# Fitting a minibinder to a nuclear transport factor 2 family protein

How does a small protein cover a surface where greasy side chains lie beside charged ones? This site on a nuclear transport factor 2 family protein from Actinomycetes mixes leucine, valine and alanine with aspartate, glutamate and arginine. Burying the first group is generally favorable, while taking water away from the second has a cost.

Target sequence: MTELETFYYTLTTAAQQQDLKTVSTLIDPQFVIHYDSSLPFGGTYNGLTGFLDVVAQLSSTLLDLSTTQLNYMEDANGEQYTLIIALTAKVGGRRVTTHVSELWTVRAGKAVEARIWYWGASGMFDQQADYAESRTGPARALDSQAMEPATTAAR

Starting binder, 93 residues: SEEEKSLWRVALALIALVRYMSMVEAGEPEANIEKAYGVVKTLVAKLSEAEFKALLREYAKVRYPGDPELQERAEAFWSSLSKEEFLEYLRRQ

Predicted complex (target, then binder):
């Protein structure tokens, strides 16, 4: 197993095991990860904070997440690897299945960039009605409840 | 370990909370703010009471950098709320 494939398994295992210390050693301070803007968690995320931010959004969007690696390839220089993953999750109460392509760039034992593509994402997230309904809770019932002291935020 | 998983849960919740408040302050579109609120709600719900207190301590440092007295007062105020009350307090911002 190459150093690059070892990096891939080490990072993936650490994230699956919620091992913050190990993950923090594998993410470059200048790391950038890109998700397509059509996704609810689409956009560009920076550094360890960005990595954890997208993980937080994934874990609240894709419930009961299951992945299976279908392919792994690396470049001749051992700098980039790509995968294809089969992904199954619960989104808005509905089980969905898709494929994900990933391209990772690694330098000096740290991830410096990743690009993530979902195959056919638009149909996957159209039905988040359960999430939308939960956002309209009984605001009036709490109008008189605990307020930050008027001067706390300012002094 | 369970300690490491606890640190992970608190870190994710803190990041989501800071992002949510930053979006509110920036006047982001309501749909985006509602989505970010949902992330905070989901992650805070997974915290133990001790982890929730740890979240509030760390958030106070981010919210009021360089002001330990204000950090302590803000933390004390937020800690007087249940998780549900705290989440509702955030939503009204």
């Amino acid at each position: 197993m190459t150093e690059l494939e070892t990096f891939y398994y080490t990072l993936t295992t650490a994230a699956q095991q919620q091992d913050l210390k190990t993950v923090s050693t594998l993410i470059d301070p200048q790391f950038v990860i890109h998700y397509d803007s059509s996704l609810p968690f689409g956009g560009t995320y920076n550094g360890l904070t960005g990595f954890l931010d997208v993980v937080a959004q994934l874990s609240s969007t894709l419930l009961d997440l299951s992945t299976t690696q279908l392919n792994y390839m690396e470049d001749a220089n051992g700098e980039q690897y790509t995968l294809i993953i089969a992904l199954t999750a619960k989104v808005g109460g509905r089980r969905v299945t898709t494929h994900v392509s990933e391209l990772w760039t690694v330098r000096a034992g740290k991830a410096v960039e990743a690009r993530i593509w979902y195959w056919g994402a638009s149909g996957m997230f159209d039905q988040q009605a359960d999430y939308a309904e939960s956002r309209t809770g009984p605001a009036r019932a709490l109008d008189s409840q605990a307020m930050e002291p008027a001067t706390t935020a300012a002094r | 370990s369970e300690e490491e998983k606890s640190l992970w849960r608190v870190a994710l919740a803190l990041i989501a909370l800071v992002r949510y408040m930053s979006m509110v302050e920036a006047g982001e579109p309501e749909a985006n703010i509602e989505k970010a609120y949902g992330v905070v709600k989901t992650l805070v719900a997974k915290l133990s009471e001790a982890e929730f207190k740890a979240l509030l301590r760390e958030y106070a440092k981010v919210r009021y950098p360089g002001d330990p007295e204000l950090q302590e007062r803000a933390e004390a105020f937020w800690s007087s709320l249940s998780k549900e009350e705290f989440l509702e307090y955030l939503r009204r911002q």

Nothing here is measured: the structures and all effects on binding are a model's predictions. Each variant is made from the running best, initially the starting binder, and compared with it.

## Helices 1 and 2, facing the target's Gln57

Val39, on binder helix 2, rests against the target's Gln57 and Ser60. What does phenylalanine in place of Val39 do? It is predicted to impair binding severely. The variant has no reliable modelled pose, but a likely explanation is that the ring cannot fit the space that valine occupies.

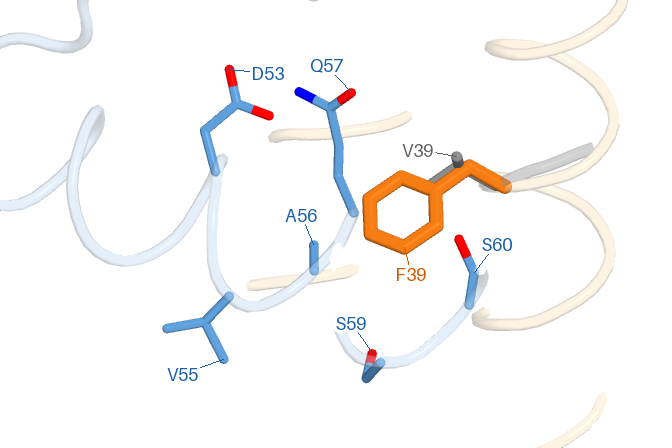
Phenylalanine (orange) in place of Val39 (gray), overlaid on the earlier pose, with target residues including Ala56, Gln57 and Ser60 in blue. Each close-up shows one of several predicted models, with close polar atoms joined by dashes; the description keeps to bonds found in a majority of the models.

Arg19, on binder helix 1, forms a salt bridge with the target's Asp53 and leans on Gln57, while Trp78, on helix 4, grazes the target's Glu148. How does the binder fare with asparagine in place of Arg19 and tyrosine in place of Trp78? The pair is predicted to impair binding greatly, and the binder's placement becomes uncertain. Short, neutral asparagine cannot keep the salt bridge, a plausible cause, although neither mutation is tested alone.

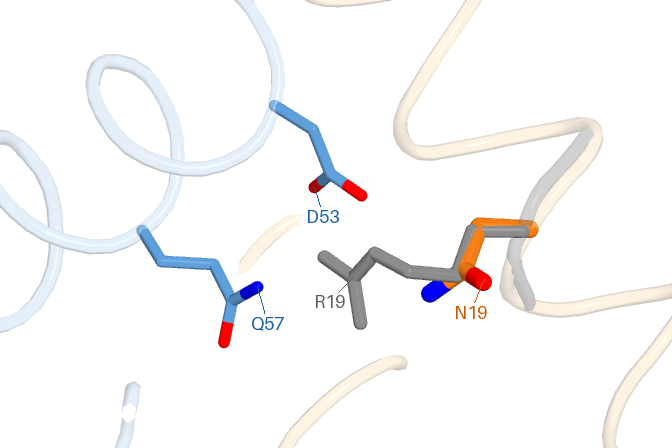
Asparagine in place of Arg19, overlaid on the earlier pose, with the target's Asp53 and Gln57.

## Helices 4 and 5, and the tip of helix 1

The binder's Tyr89, on helix 5, lies against the target's Glu148 and hydrogen bonds to it; Leu70, on helix 4, has no lasting target contact. What follows from lysine in place of Tyr89 and phenylalanine in place of Leu70? Predicted binding is about the same. The binder shifts, with Lys89 brushing the target's Ala146 and Met147 and Phe70 settling against Glu148 and Pro149. A gain may offset a loss, or neither position may matter much.

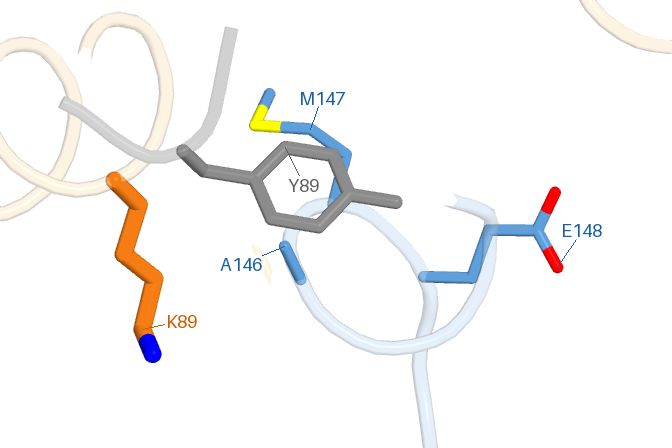
Lysine in place of Tyr89, with the target's Ala146, Met147 and Glu148.

Arg92, on binder helix 5, only skims the target's Ala139 and Asp143. Does valine in place of Arg92 matter? Hardly, according to the prediction. Valine finds no steady partner, and in the shifted pose the binder's Tyr64 loses its hydrogen bond to the target's Glu148, while Phe77 and Tyr89 stop packing against the target's Met147 and Glu148, respectively. Those contacts seem dispensable.

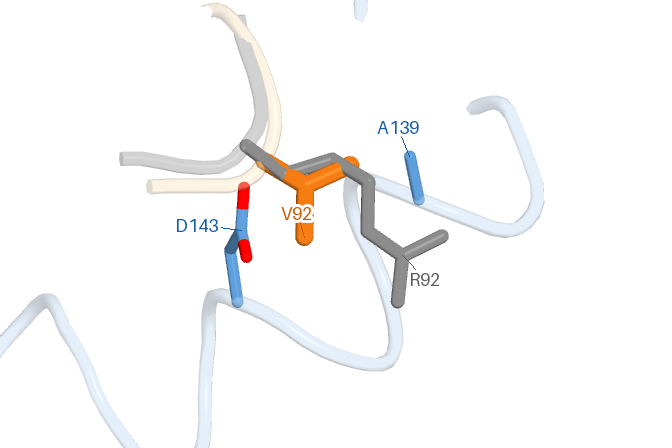
Valine in place of Arg92, with the old binder overlaid on the new pose beside the target's Ala139 and Asp143.

Glu4, at the tip of binder helix 1, sits near another negative charge, the target's Asp19. What about leucine in place of Glu4? This mutation is predicted to impair binding. Leucine makes only glancing contact with the target's Gln18, Asp19 and Lys21. The contacts do not explain the loss, though a greasy side chain may suit this polar rim poorly.

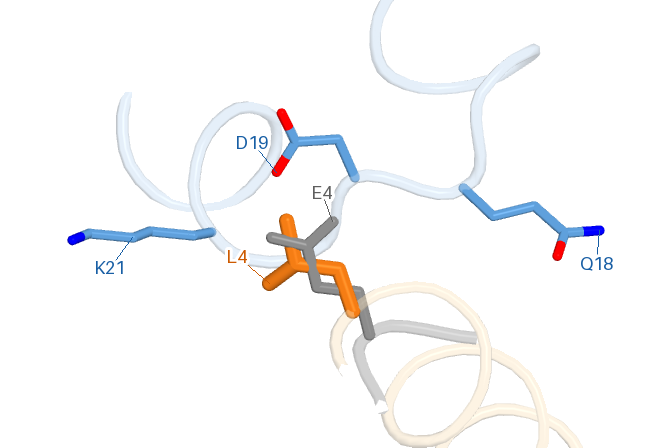
Leucine in place of Glu4, with the target's Gln18, Asp19 and Lys21.

Phe77, on binder helix 4, covers the target's Met147, Glu148 and Pro149. What happens with arginine in place of Phe77? Binding is predicted to stay much as it is. Arginine holds no target residue, the pose moves, and the binder's Tyr64 hydrogen bond and Tyr89 packing with the target's Glu148 disappear again. This target loop probably contributes little.

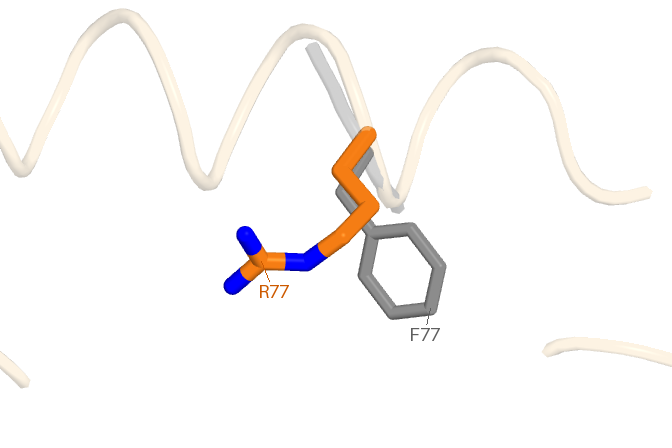
Arginine in place of Phe77, with the old binder overlaid on the new pose and no target residue near enough to draw.

And what of tyrosine in place of both Phe77, on that same target loop, and Arg92, lightly touching the target's Ala139 and Asp143? The prediction is essentially unchanged. Tyr77 meets the target's Gln145 and Met147, while Tyr92 rests on Ala139 and hydrogen bonds to the backbone of Gly137. The binder's Tyr64 loses its hydrogen bond. Several arrangements here appear about equally acceptable.

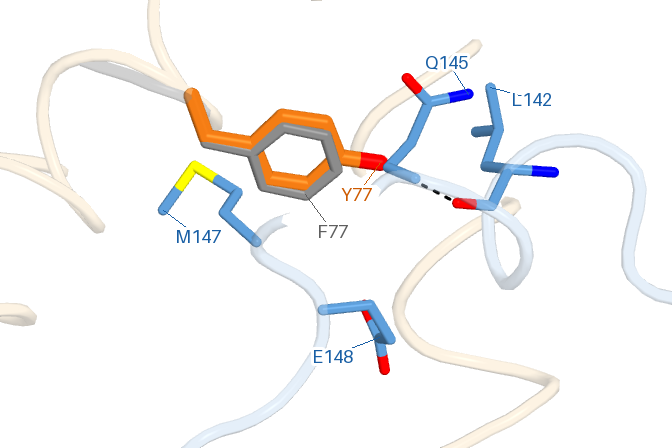
Tyrosine in place of Phe77, with the old binder overlaid on the new pose near the target's Gln145, Met147 and Glu148.

Arg91, on binder helix 5, lies against the target's Arg135. How does methionine in place of Arg91 compare? It leaves predicted binding level. Methionine packs against the same arginine, suggesting that a long side chain serves with or without a charge.

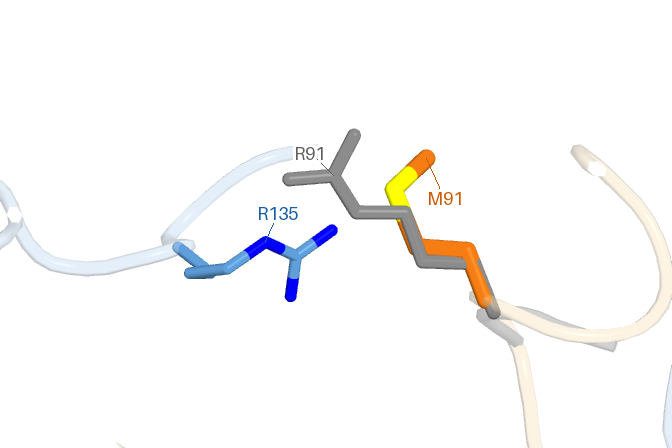
Methionine in place of Arg91, with the old binder overlaid on the new pose beside the target's Arg135.

## The binder's loops and the edge of the interface

Leu81 sits in a binder loop with no regular target partner. Does isoleucine in place of Leu81 make a difference? No appreciable change in binding is predicted. The pose shifts, but isoleucine also stays unengaged, which probably explains why its different branching matters so little.

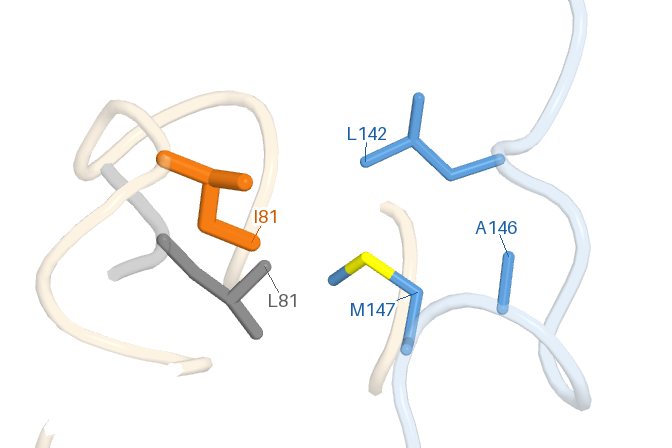
Isoleucine in place of Leu81, with the target's Leu142, Ala146 and Met147.

Asp67, in a binder loop, makes no steady target contact, and Glu88, on helix 5, just reaches the target's Ala139. What comes of tryptophan in place of Asp67 and valine in place of Glu88? Modelled binding remains similar, so the starting binder is still the running best. Trp67 finds no partner, Val88 only grazes Ala139, and the binder's Tyr64 loses its hydrogen bond. The added hydrophobic surface presumably buries too little of the target to count.

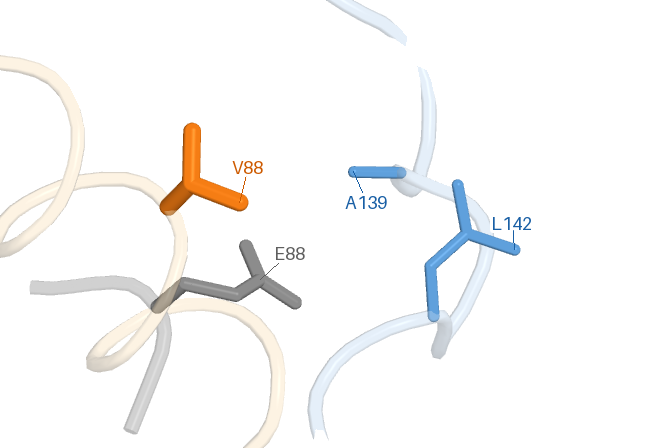
Valine in place of Glu88, with the target's Ala139 and Leu142.

## Along helices 1 and 2

Ala36, on binder helix 2, has no persistent contact with the target. What does leucine in place of Ala36 bring? It is predicted to impair binding sharply. Leucine has no steady target contact either, so the interface offers no explanation. Its bulk might disturb the packing of the binder's own helices.

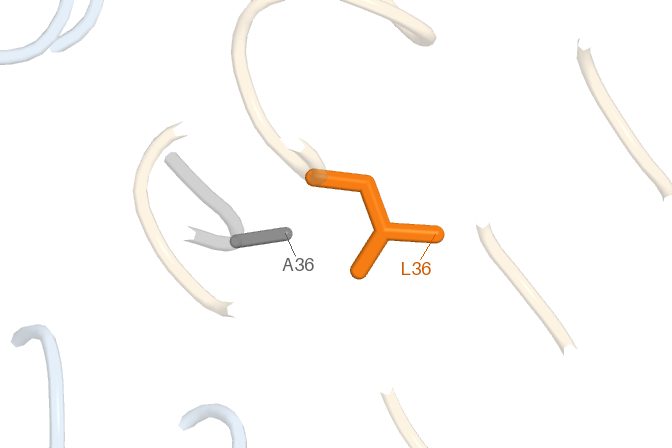
Leucine in place of Ala36, with no target residue near enough to draw.

Glu34, also on binder helix 2, packs against the target's Arg135 and forms a salt bridge with it. What is the effect of glycine in place of Glu34? The mutation is predicted to improve binding, and this variant becomes the running best. Gly34 lightly touches the target's Asp130 and Tyr131, and the binder's Arg91 gains a hydrogen bond to the backbone of the target's Ser134. Removing the side chain may let this part of the target settle more comfortably, outweighing the lost salt bridge.

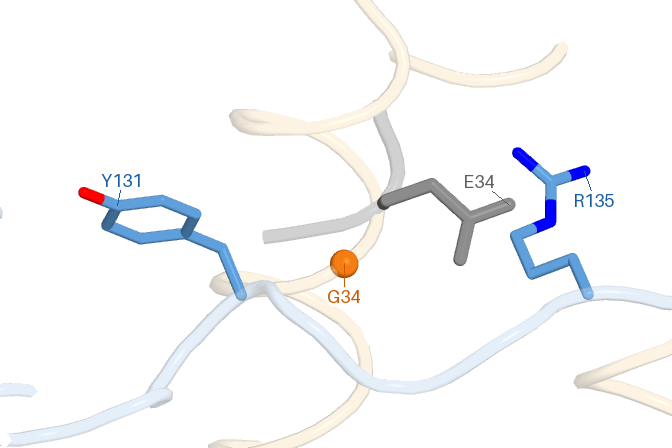
Glycine in place of Glu34, with the target's Tyr131 and Arg135.

Ile15, on binder helix 1, presses against the target's Thr49, Leu52 and Asp53. How does valine in place of Ile15 fare? Binding is predicted to improve, and Val15 joins Gly34 in the running best. Valine keeps the same partners with one carbon fewer, so it may simply fit better against the target helix.

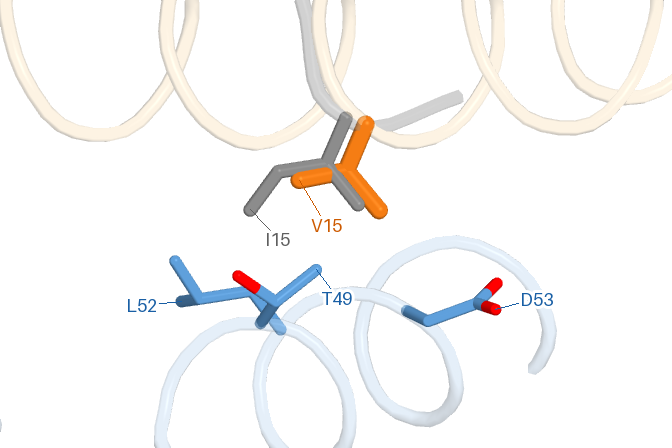
Valine in place of Ile15, with the target's Thr49, Leu52 and Asp53.

On binder helix 2, Lys35 now only brushes the target's Pro40 and Gln128, and Lys46 skims its Ser59. What happens with arginine in place of both Lys35 and Lys46? Together they are predicted to improve binding, and both are carried forward. Arg35 lies against the target's Pro40, Phe41 and Tyr131 and hydrogen bonds to Gln57, while Arg46 hydrogen bonds to the backbone of Ser59. The charge is unchanged, so arginine's reach and flat, donor-rich tip are likely responsible, though neither mutation can be credited alone.

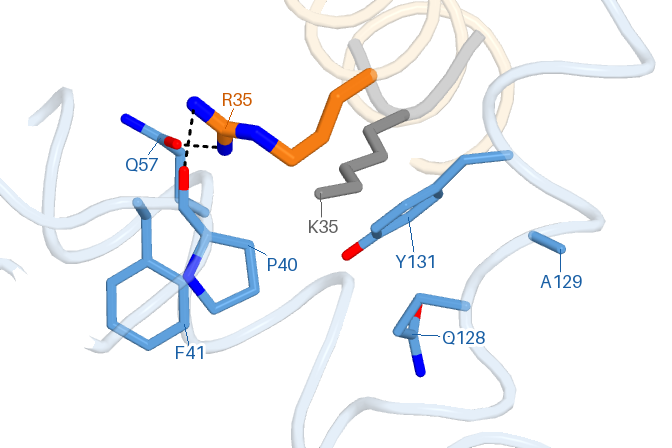
Arginine in place of Lys35, with target residues including Pro40, Phe41, Gln57 and Tyr131.

## The loop opposite the target's Leu142

The binder's Leu81 still lacks a steady target contact. What does phenylalanine in place of Leu81 do? Predicted binding scarcely moves, and the mutation is not kept. The ring does reach the target's Leu142, but with leucine, isoleucine and phenylalanine faring alike, this position seems to carry little weight.

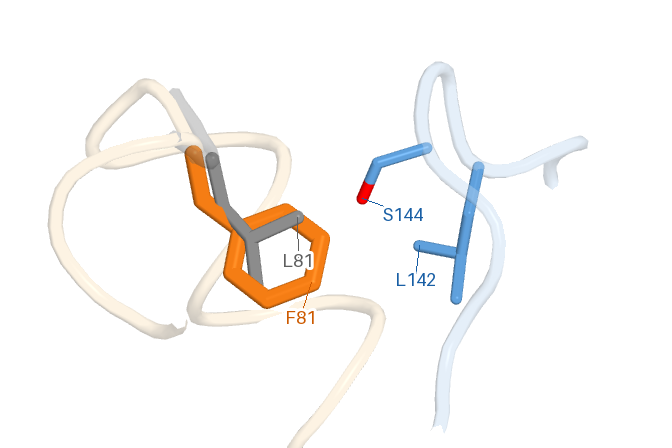
Phenylalanine in place of Leu81, with the target's Leu142 and Ser144.

## The whole interface

The best design overall carries Val15, Gly34, Arg35 and Arg46, which together are predicted to improve binding greatly over the start.

Its sequence: SEEEKSLWRVALALVALVRYMSMVEAGEPEANIGRAYGVVKTLVARLSEAEFKALLREYAKVRYPGDPELQERAEAFWSSLSKEEFLEYLRRQ

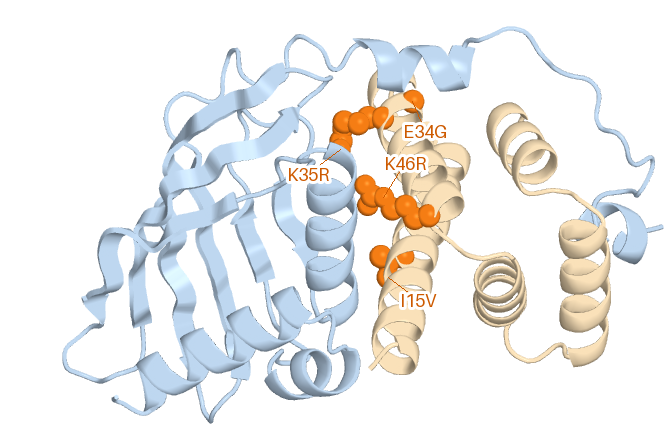
The final complex, with the target pale blue, the binder pale orange and the side chains that differ from the start as orange spheres.

What, then, does this target want? In the modelled complex, binder helices 1 and 2 appear to carry the interface. Trp8, Leu12 and Leu43, never varied here, cover a hydrophobic patch that includes the target's Leu20, Val23, Leu52, Val55 and Ala56.

Around that patch, the predictions favor compact binder residues: valine at 15 and 39, glycine at 34 and alanine at 36. They also favor arginine at 19, paired with the target's Asp53, and at 35 and 46 as hydrogen bond donors, though that evidence comes from double mutations. They disfavor phenylalanine at 39 and leucine at 36, probably for their bulk, and leucine at the polar rim position 4. Contacts with the target's loop from Gly137 to Glu148 can be gained or lost with little predicted effect.